# A nanobody against the Bacteroidales toxin PIN

The target is toxin PIN from Bacteroidales: MRYLIDTNILLFYASDDFDSLTSDVLQILDDYENRIYVSSESVKEAIHLFQNNRIKTKKWKSARDIFSFIENDWGITIDYIQKEHLYTFAGLETVSGHNDPADRLIIAQAITEKMPLISSDHKFELYREYHLDFIYNKR

The starting nanobody, numbered sequentially along its chain, is: EVQLVESGGGLVQPGRSLTLSCAASGSISSFSDMGWYRQAPGKQRELVAAIKLVSTYYADSVKGRFTISRDNAKNSIYLQMNSLRPEDTALYYCARMRNIYSPYAYWGQGTQVTVSS

The two are predicted to dock like this:
């Protein structure tokens, strides 16, 4: 089965912090039958956080290293934002109390592709009425 | 860069046991898939066992006989091979895997296991 992770889940990989993942989420990520995806929006945010010294990792020498770690070390596929995701995103703006454009675009991507989205942000519950399949990593 | 060094191979009689070790000489994420492949003369390389955080995978030919384990503190993985058979004779490679569906990123040089009378 295919799963999309958000930026915070990606950052747990970068910090080697599997203790911040619930047992249900760990089982999903640890299952060989599953394919794990991350939005290019989350990659962009992670690059920004690294360049601003807000990610503490011993493994990265430059921001570009994240691509090899995502794809080769962690076995995560980068899912790039496309026109159809932006079309879904445009429909979310008028009906949500949630204001973060990057999060809302990642949510739109998950809805468009009918992929369960794993996140630590409880506010993503608001989007279940828009057909988001949300898996909550309760910290 | 990650370098993988296998050890523990040798010549053993059928029914005996061996433990293979693989030490990584670089940073390996706890989320990285690690595994053992083998290649017998004249055959293609085949996946024997794999391990993620706690989940394991075994080829049908080795289930119940082989056990993979991981020691993140030592940056190492192990393959316990019990009830060895002549058909287990092969060069055994440690690998850091993208996932079981894709080609591997890194390979060790291999350690020879020979099972014969």
């Amino acid at each position: 089965m295919r799963y999309l992770i958000d930026t915070n889940i990606l950052l747990f990989y970068a910090s080697d912090d599997f203790d911040s993942l619930t047992s249900d989420v760990l089982q999903i990520l640890d299952d060989y039958e599953n394919r794990i995806y991350v939005s290019s929006e989350s990659v962009k945010e992670a690059i920004h956080l690294f360049q601003n010294n807000r990610i503490k990792t011993k493994k990265w020498k430059s921001a570009r290293d994240i691509f090899s770690f995502i794809e080769n070390d962690w076995g995560i596929t980068i899912d790039y934002i496309q026109k159809e995701h932006l079309y879904t995103f445009a429909g979310l703006e008028t009906v949500s109390g949630h204001n973060d454009p990057a999060d809302r675009l990642i949510i739109a991507q998950a809805i468009t592709e009918k992929m369960p989205l794993i996140s630590s942000d409880h506010k993503f519950e608001l989007y279940r009425e828009y057909h988001l399949d949300f898996i909550y990593n309760k910290r | 860069e990650v370098q993988l060094v296998e050890s523990g191979g040798g010549l053993v009689q059928p029914g005996r046991s061996l433990t293979l070790s693989c030490a990584a000489s670089g940073s390996i994420s706890s989320f990285s898939d690690m595994g053992w492949y083998r290649q017998a003369p004249g055959k293609q390389r085949e996946l024997v066992a794999a391990i993620k955080l706690v989940s394991t995978y075994y080829a049908d030919s080795v289930k119940g006989r082989f056990t993979i384990s991981r020691d993140n503190a030592k940056n190492s993985i192990y393959l316990q091979m019990n009830s060895l058979r002549p058909e287990d004779t092969a060069l055994y490679y440690c690998a850091r895997m993208r996932n079981i569906y894709s080609p591997y990123a890194y390979w060790g040089q291999g350690t020879q296991v020979t099972v014969s009378s």

All structures and binding outcomes described here are computed predictions, and none has been measured experimentally.

## CDR1 and the surface around target Y13 and D73

The first step makes the substitution D33L in the binder's CDR1. The original aspartate lies at the margin of the interface, only grazing target Y32 and D73. The predicted effect is large and positive, and this design becomes the parent, on which further substitutions are made.

Leucine has just as little contact with those residues, and hydrogen bonds from binder S29, I51 and K52 are lost, so the contacts do not explain the gain. One possible reason is that a carboxylate is costly to shield from water, especially near the acidic target D73, and leucine avoids that cost.

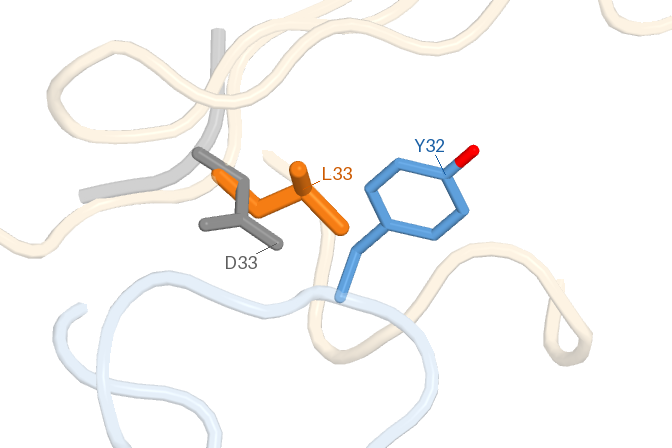
Binder D33L beside target Y32, with the old side chain in gray, the new one in orange and the target in blue. Each close-up shows one of several predicted models, with close polar atoms joined by dashes; some don't hold up in repeat predictions, and the text doesn't count them.

The next step combines S32K in CDR1 with I100S and Y101N in CDR3. In the parent, binder S32 hydrogen-bonds to the backbone of target D73, I100 rests on target Y32, and Y101 bonds to target E33 while lying against target R35. The predicted effect is neutral, and the parent is kept.

The binder shifts its pose. The lysine reaches target Y13 and W74 and forms a salt bridge with target D16, the serine bonds to the backbone of target Y32, and the asparagine retains only target R35. Meanwhile, binder F31 leaves target Y13 and F18. Gains and losses may cancel, though the share of each substitution is unknown.

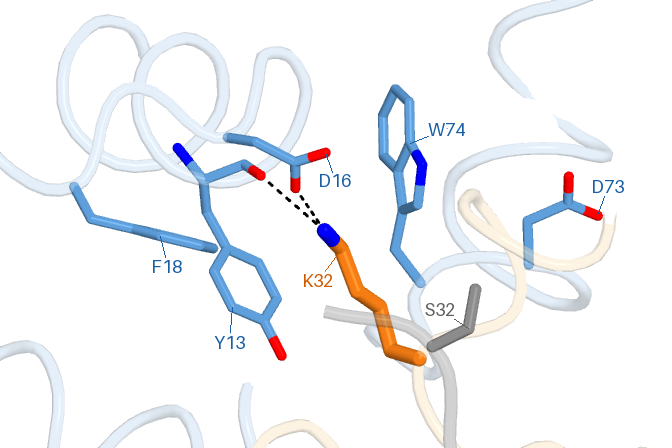
Binder S32K with target Y13, D16, F18, D73 and W74.

F31Y adds a hydroxyl to a CDR1 ring that sits against target Y13, F18 and L21. Affinity is expected to stay about the same, and the substitution is not carried forward. Tyrosine keeps the aromatic partners but loses target L21. Nearby, binder S29 gains hydrogen bonding to target D73 as binder S32 loses it. This hydrophobic patch seems to tolerate the polar group without rewarding it.

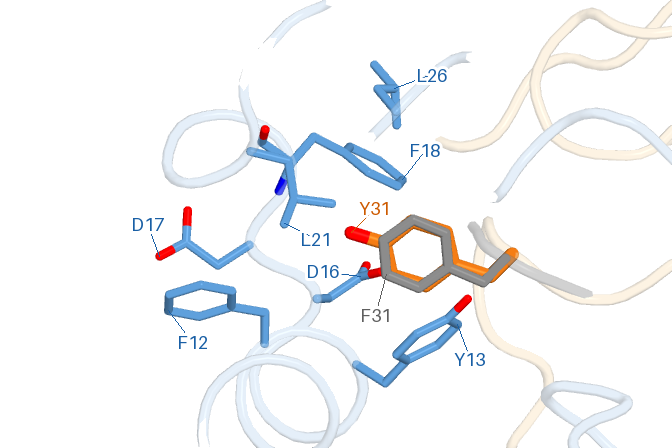
Binder F31Y among target residues including Y13, F18, L21 and L26.

## The loops facing target D30 and N72

S29I, V54T and R98Y together alter all three loops. Binder S29 lightly brushes target D16, K59 and W74, while the backbone of V54 bonds to target D30. Binder R98 lies along target E71 and N72 and hydrogen-bonds to the latter. The combination is expected to reduce affinity and is set aside.

The isoleucine finds no lasting partner, the threonine adds a hydrogen bond to target D30, and the tyrosine bonds to target N72 without the arginine's packing. An unpartnered hydrophobic side chain or the loss of positive charge near target E71 could be responsible, but this step cannot separate the causes.

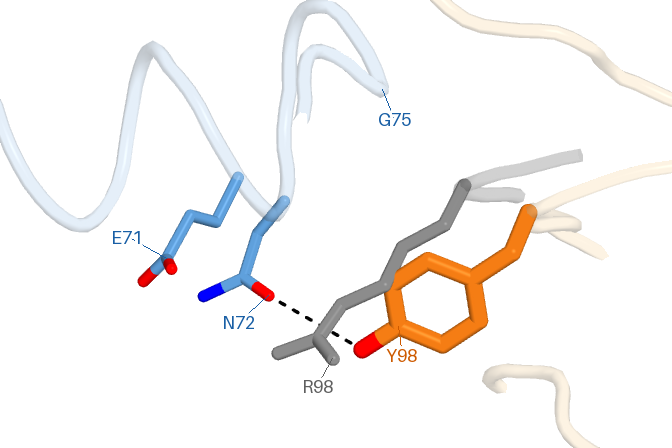
Binder R98Y with target E71, N72 and G75.

In CDR2, S55D replaces a serine that rests against target D30 and bonds to it through the backbone. The predicted effect is negligible, so serine stays. The aspartate keeps those contacts, extends to target D31 and Y32, and bonds to the backbone of that tyrosine. It also brings its negative charge close to that of target D31, and binder L53 loses contact with target F18. These costs plausibly offset the added contact.

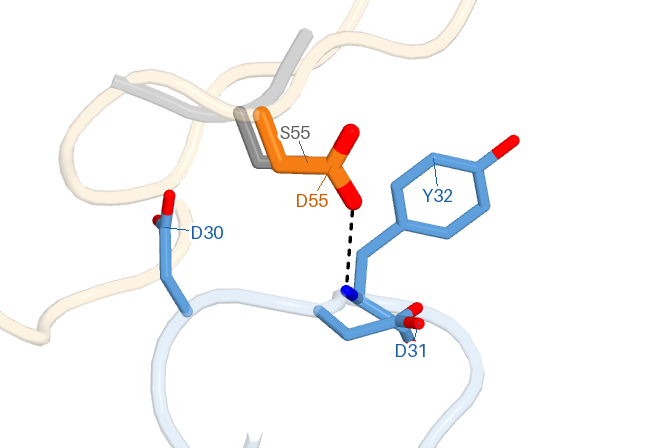
Binder S55D with target D30, D31 and Y32.

R98K changes the CDR3 arginine alone, exchanging the group that engages target E71 and N72 for another cation. No clear change in affinity is predicted, and the parent stands. Lysine only skims both residues, while binder S27 picks up contact with target K59. Either the arginine's contacts contribute little or the new contact compensates for them.

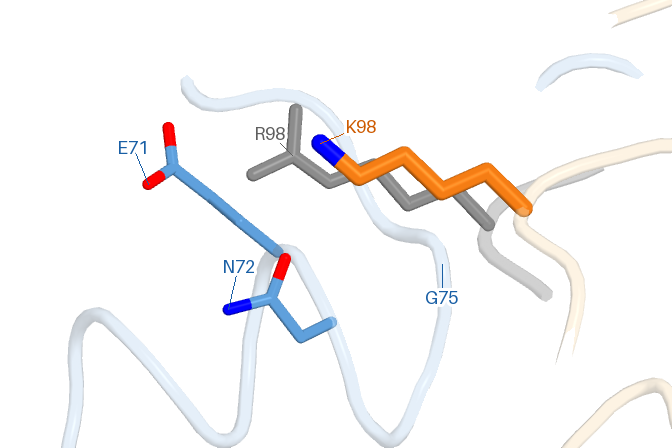
Binder R98K with target E71, N72 and G75.

R98S removes both the charge and the reach of the same arginine beside target E71 and N72. Here too the predicted effect is neutral, and arginine is retained. Serine makes only faint contact with target E71, N72 and G75. Elsewhere, binder S29 gains a bond to target D16 and binder L53 leaves target F18. Position 98 appears permissive, so loss of its charge alone is an unlikely explanation for the decline with S29I, V54T and R98Y.

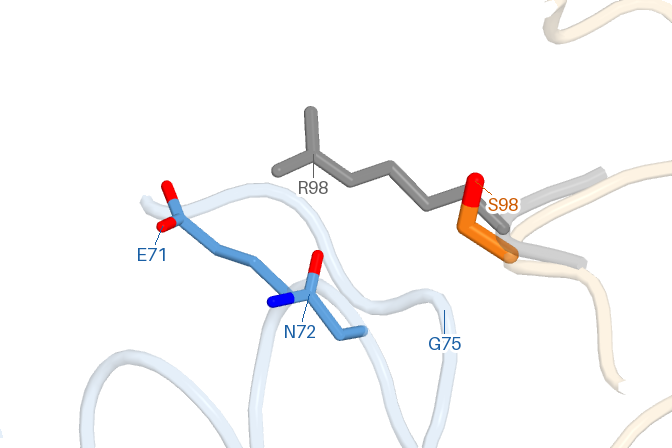
Binder R98S with target E71, N72 and G75.

## Around target Y32 and D73

T56L alters a CDR2 residue whose backbone hydrogen-bonds to target Y32. Predicted affinity is essentially unchanged, and the parent keeps its threonine. Leucine makes the same bond, which is reasonable for a contact that uses no atoms of the binder's side chain.

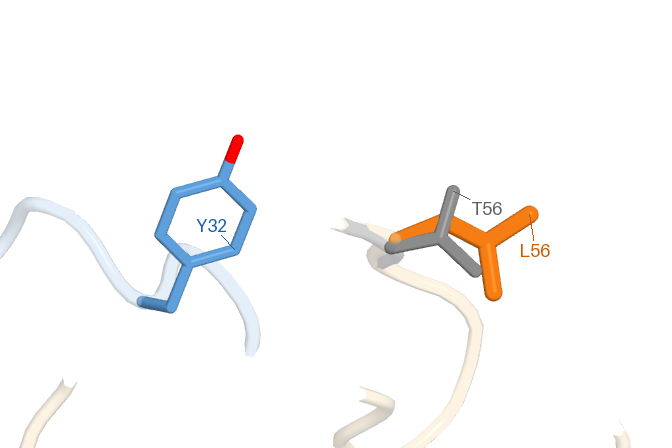
Binder T56L beside target Y32.

S32D puts a carboxylate in place of the CDR1 hydroxyl that bonds to the backbone of target D73. The predicted effect is negative, and the substitution is dropped. The hydrogen bond disappears, and the new aspartate sits close to the like charge of target D73. Repulsion is the likely cause, and new contacts from binder S29 to target D16 and from binder F31 to target L29 do not make up for it.

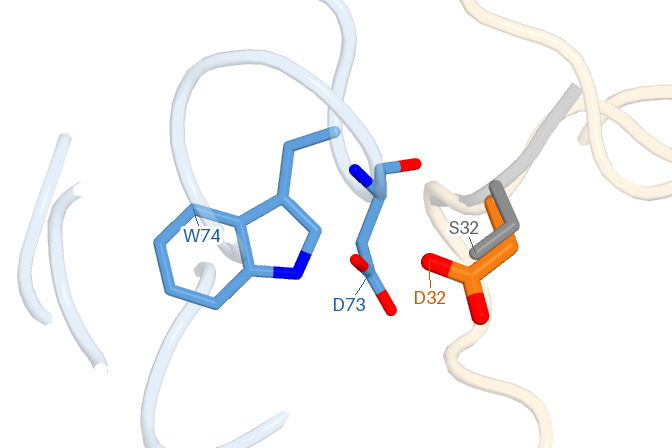
Binder S32D with target D73 and W74.

Y57S removes a CDR2 aromatic ring that leans on target Y32. This is expected to leave affinity much as it is, so the parent is unchanged. The far smaller serine still touches the target tyrosine, suggesting that the contact does not depend on pairing aromatic rings.

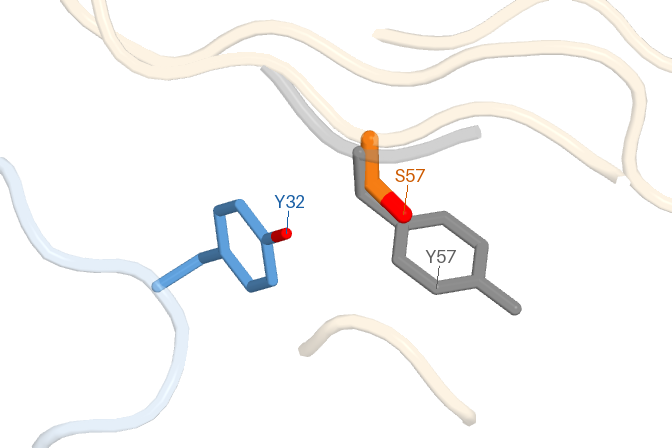
Binder Y57S beside target Y32.

L33Q replaces the CDR1 leucine, which is in marginal contact with target Y32 and D73, with an uncharged polar residue. The substitution is expected to reduce affinity, and leucine remains. Glutamine makes equally slight contact, so the contacts again offer no explanation. Since both aspartate and glutamine fare worse than leucine, charge cannot be the whole story. The position probably prefers a nonpolar side chain, perhaps to support the binder's own loops.

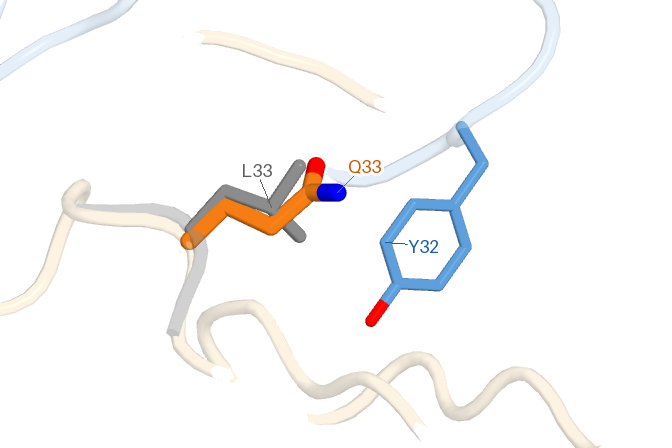
Binder L33Q beside target Y32.

Another step joins Y57K in CDR2 with M97L and Y106H in CDR3. Binder Y57 lies against target Y32, M97 scarcely reaches target N72, and Y106 has no persistent target contact. The predicted effect is positive, and all three substitutions pass into the new parent.

Each new residue has much the same contacts as its predecessor. The differences appear in CDR1, where binder S27 engages target K59, the backbone of S29 bonds to target D73, and S32 gives up its bond to that residue's backbone. The benefit may come from a subtle reseating or from added positive charge near an acidic surface, but no single substitution can be credited.

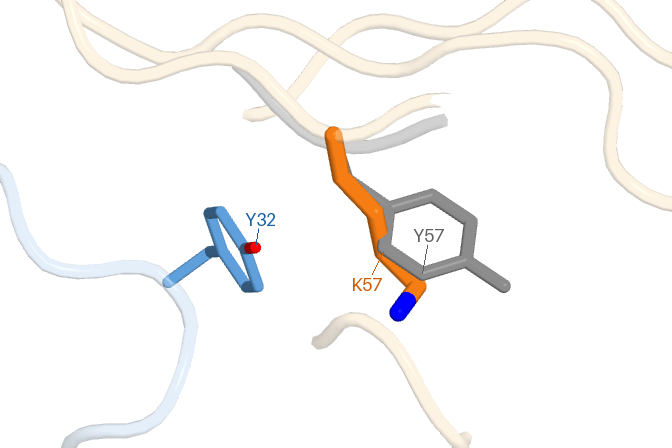
Binder Y57K beside target Y32.

## CDR1 at the hydrophobic patch and its rim

F31I puts a branched aliphatic side chain in place of the ring that, in this parent, contacts target Y13, F18, L21, L26 and L29. It is expected to enhance affinity, and the design becomes the parent. Isoleucine keeps target Y13, F18 and L29, and binder K52 gains packing against target Y32. Although it reaches less of the patch, the compact side chain may fit more comfortably and let CDR2 settle against the target.

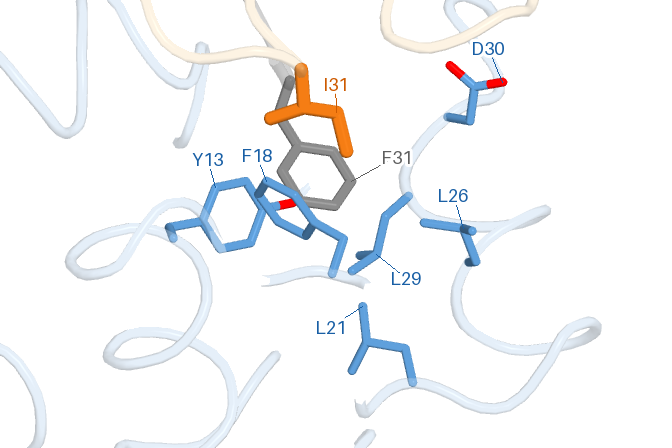
Binder F31I with target Y13, F18, L21, L26, L29 and D30.

S32Y enlarges the neighbouring binder serine, which now rests against target D73. The predicted effect is strongly negative, and serine is kept. The new tyrosine lies on target W74 instead. Binder S27 loses its packing with target K59, and the backbones of binder S29 and S30 lose their bonds to target D73 and D16, respectively. The bulky ring probably displaces CDR1, at a cost that new contacts from binder S55 to target D30 and from binder Y104 to target N72 cannot repay.

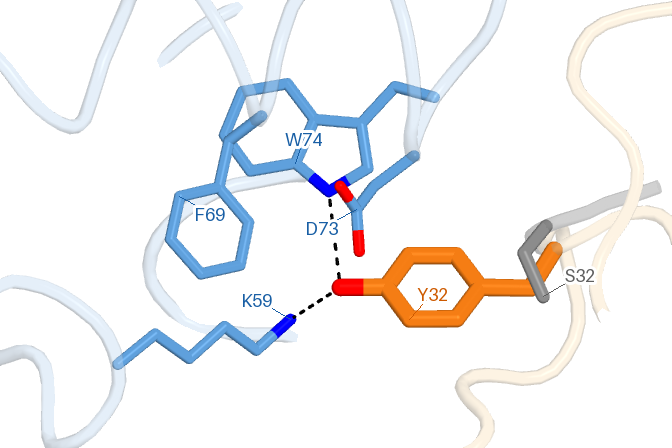
Binder S32Y with target K59, F69, D73 and W74.

S30R changes a CDR1 serine that bonds to target D16 through both its backbone and its hydroxyl. The predicted effect is neutral, and the substitution is not adopted. Arginine preserves the backbone bond, adds one to the backbone of target D16, and lies across target D16 and F18. It forms no salt bridge, and the extra contact may merely balance the cost of restraining a long, flexible side chain.

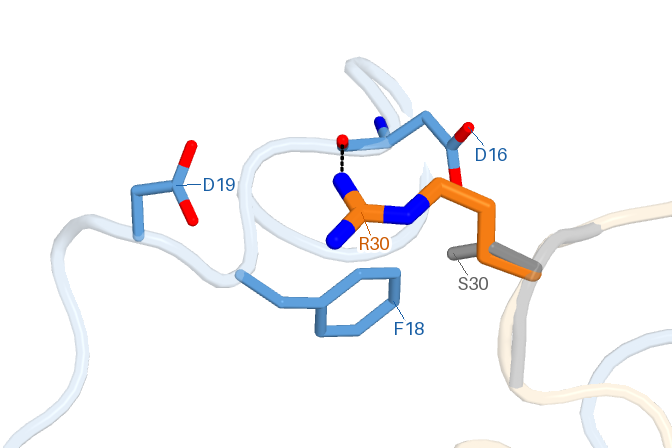
Binder S30R with target D16, F18 and D19.

## The whole interface

The best design carries D33L, Y57K, M97L, Y106H and F31I. Its interface is modelled with confidence, and together the substitutions are expected to enhance affinity greatly over the starting nanobody.

Its sequence is: EVQLVESGGGLVQPGRSLTLSCAASGSISSISLMGWYRQAPGKQRELVAAIKLVSTKYADSVKGRFTISRDNAKNSIYLQMNSLRPEDTALYYCARLRNIYSPYAHWGQGTQVTVSS

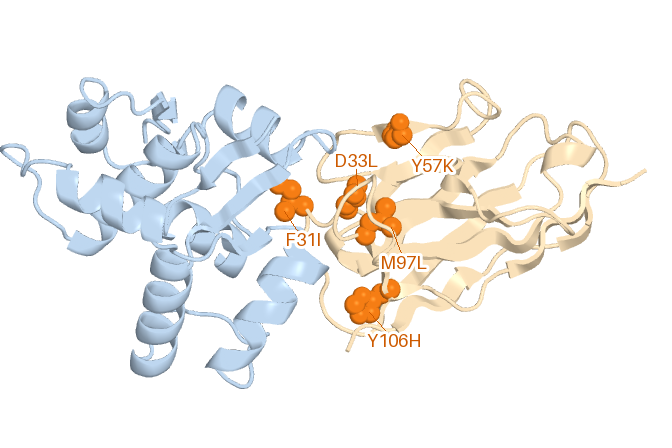
The whole final complex, with the target in pale blue, the binder in pale orange and the side chains that differ from the start as orange spheres.

The predictions favor a binder whose CDR1 combines nonpolar side chains with small polar ones. Isoleucine suits position 31, against target Y13, F18 and L29, better than phenylalanine does. Leucine is preferred at position 33 despite its slight contact with the target. Serine suits position 32 beside target D73, while the serines at 27, 29 and 30 supply hydrogen bonds to target K59, D73 and D16.

In the favored model, CDR2 holds target D30 through the backbone of binder residues 53 to 55, and binder K52, K57 and I100 rest on target Y32. In CDR3, R96 forms a salt bridge with target D73, though no step tests its importance, and Y101 bonds to target E33. Binder K57, L97 and H106 are supported only as a set. Positions 30, 55, 56 and 98 accept the single substitutions tried without predicted gain.

The predictions argue against an acidic or bulky aromatic residue at binder position 32, against aspartate or glutamine at 33, and against combining S29I, V54T and R98Y. They appear to favor a well-seated CDR1 over side chains that simply touch more of the target.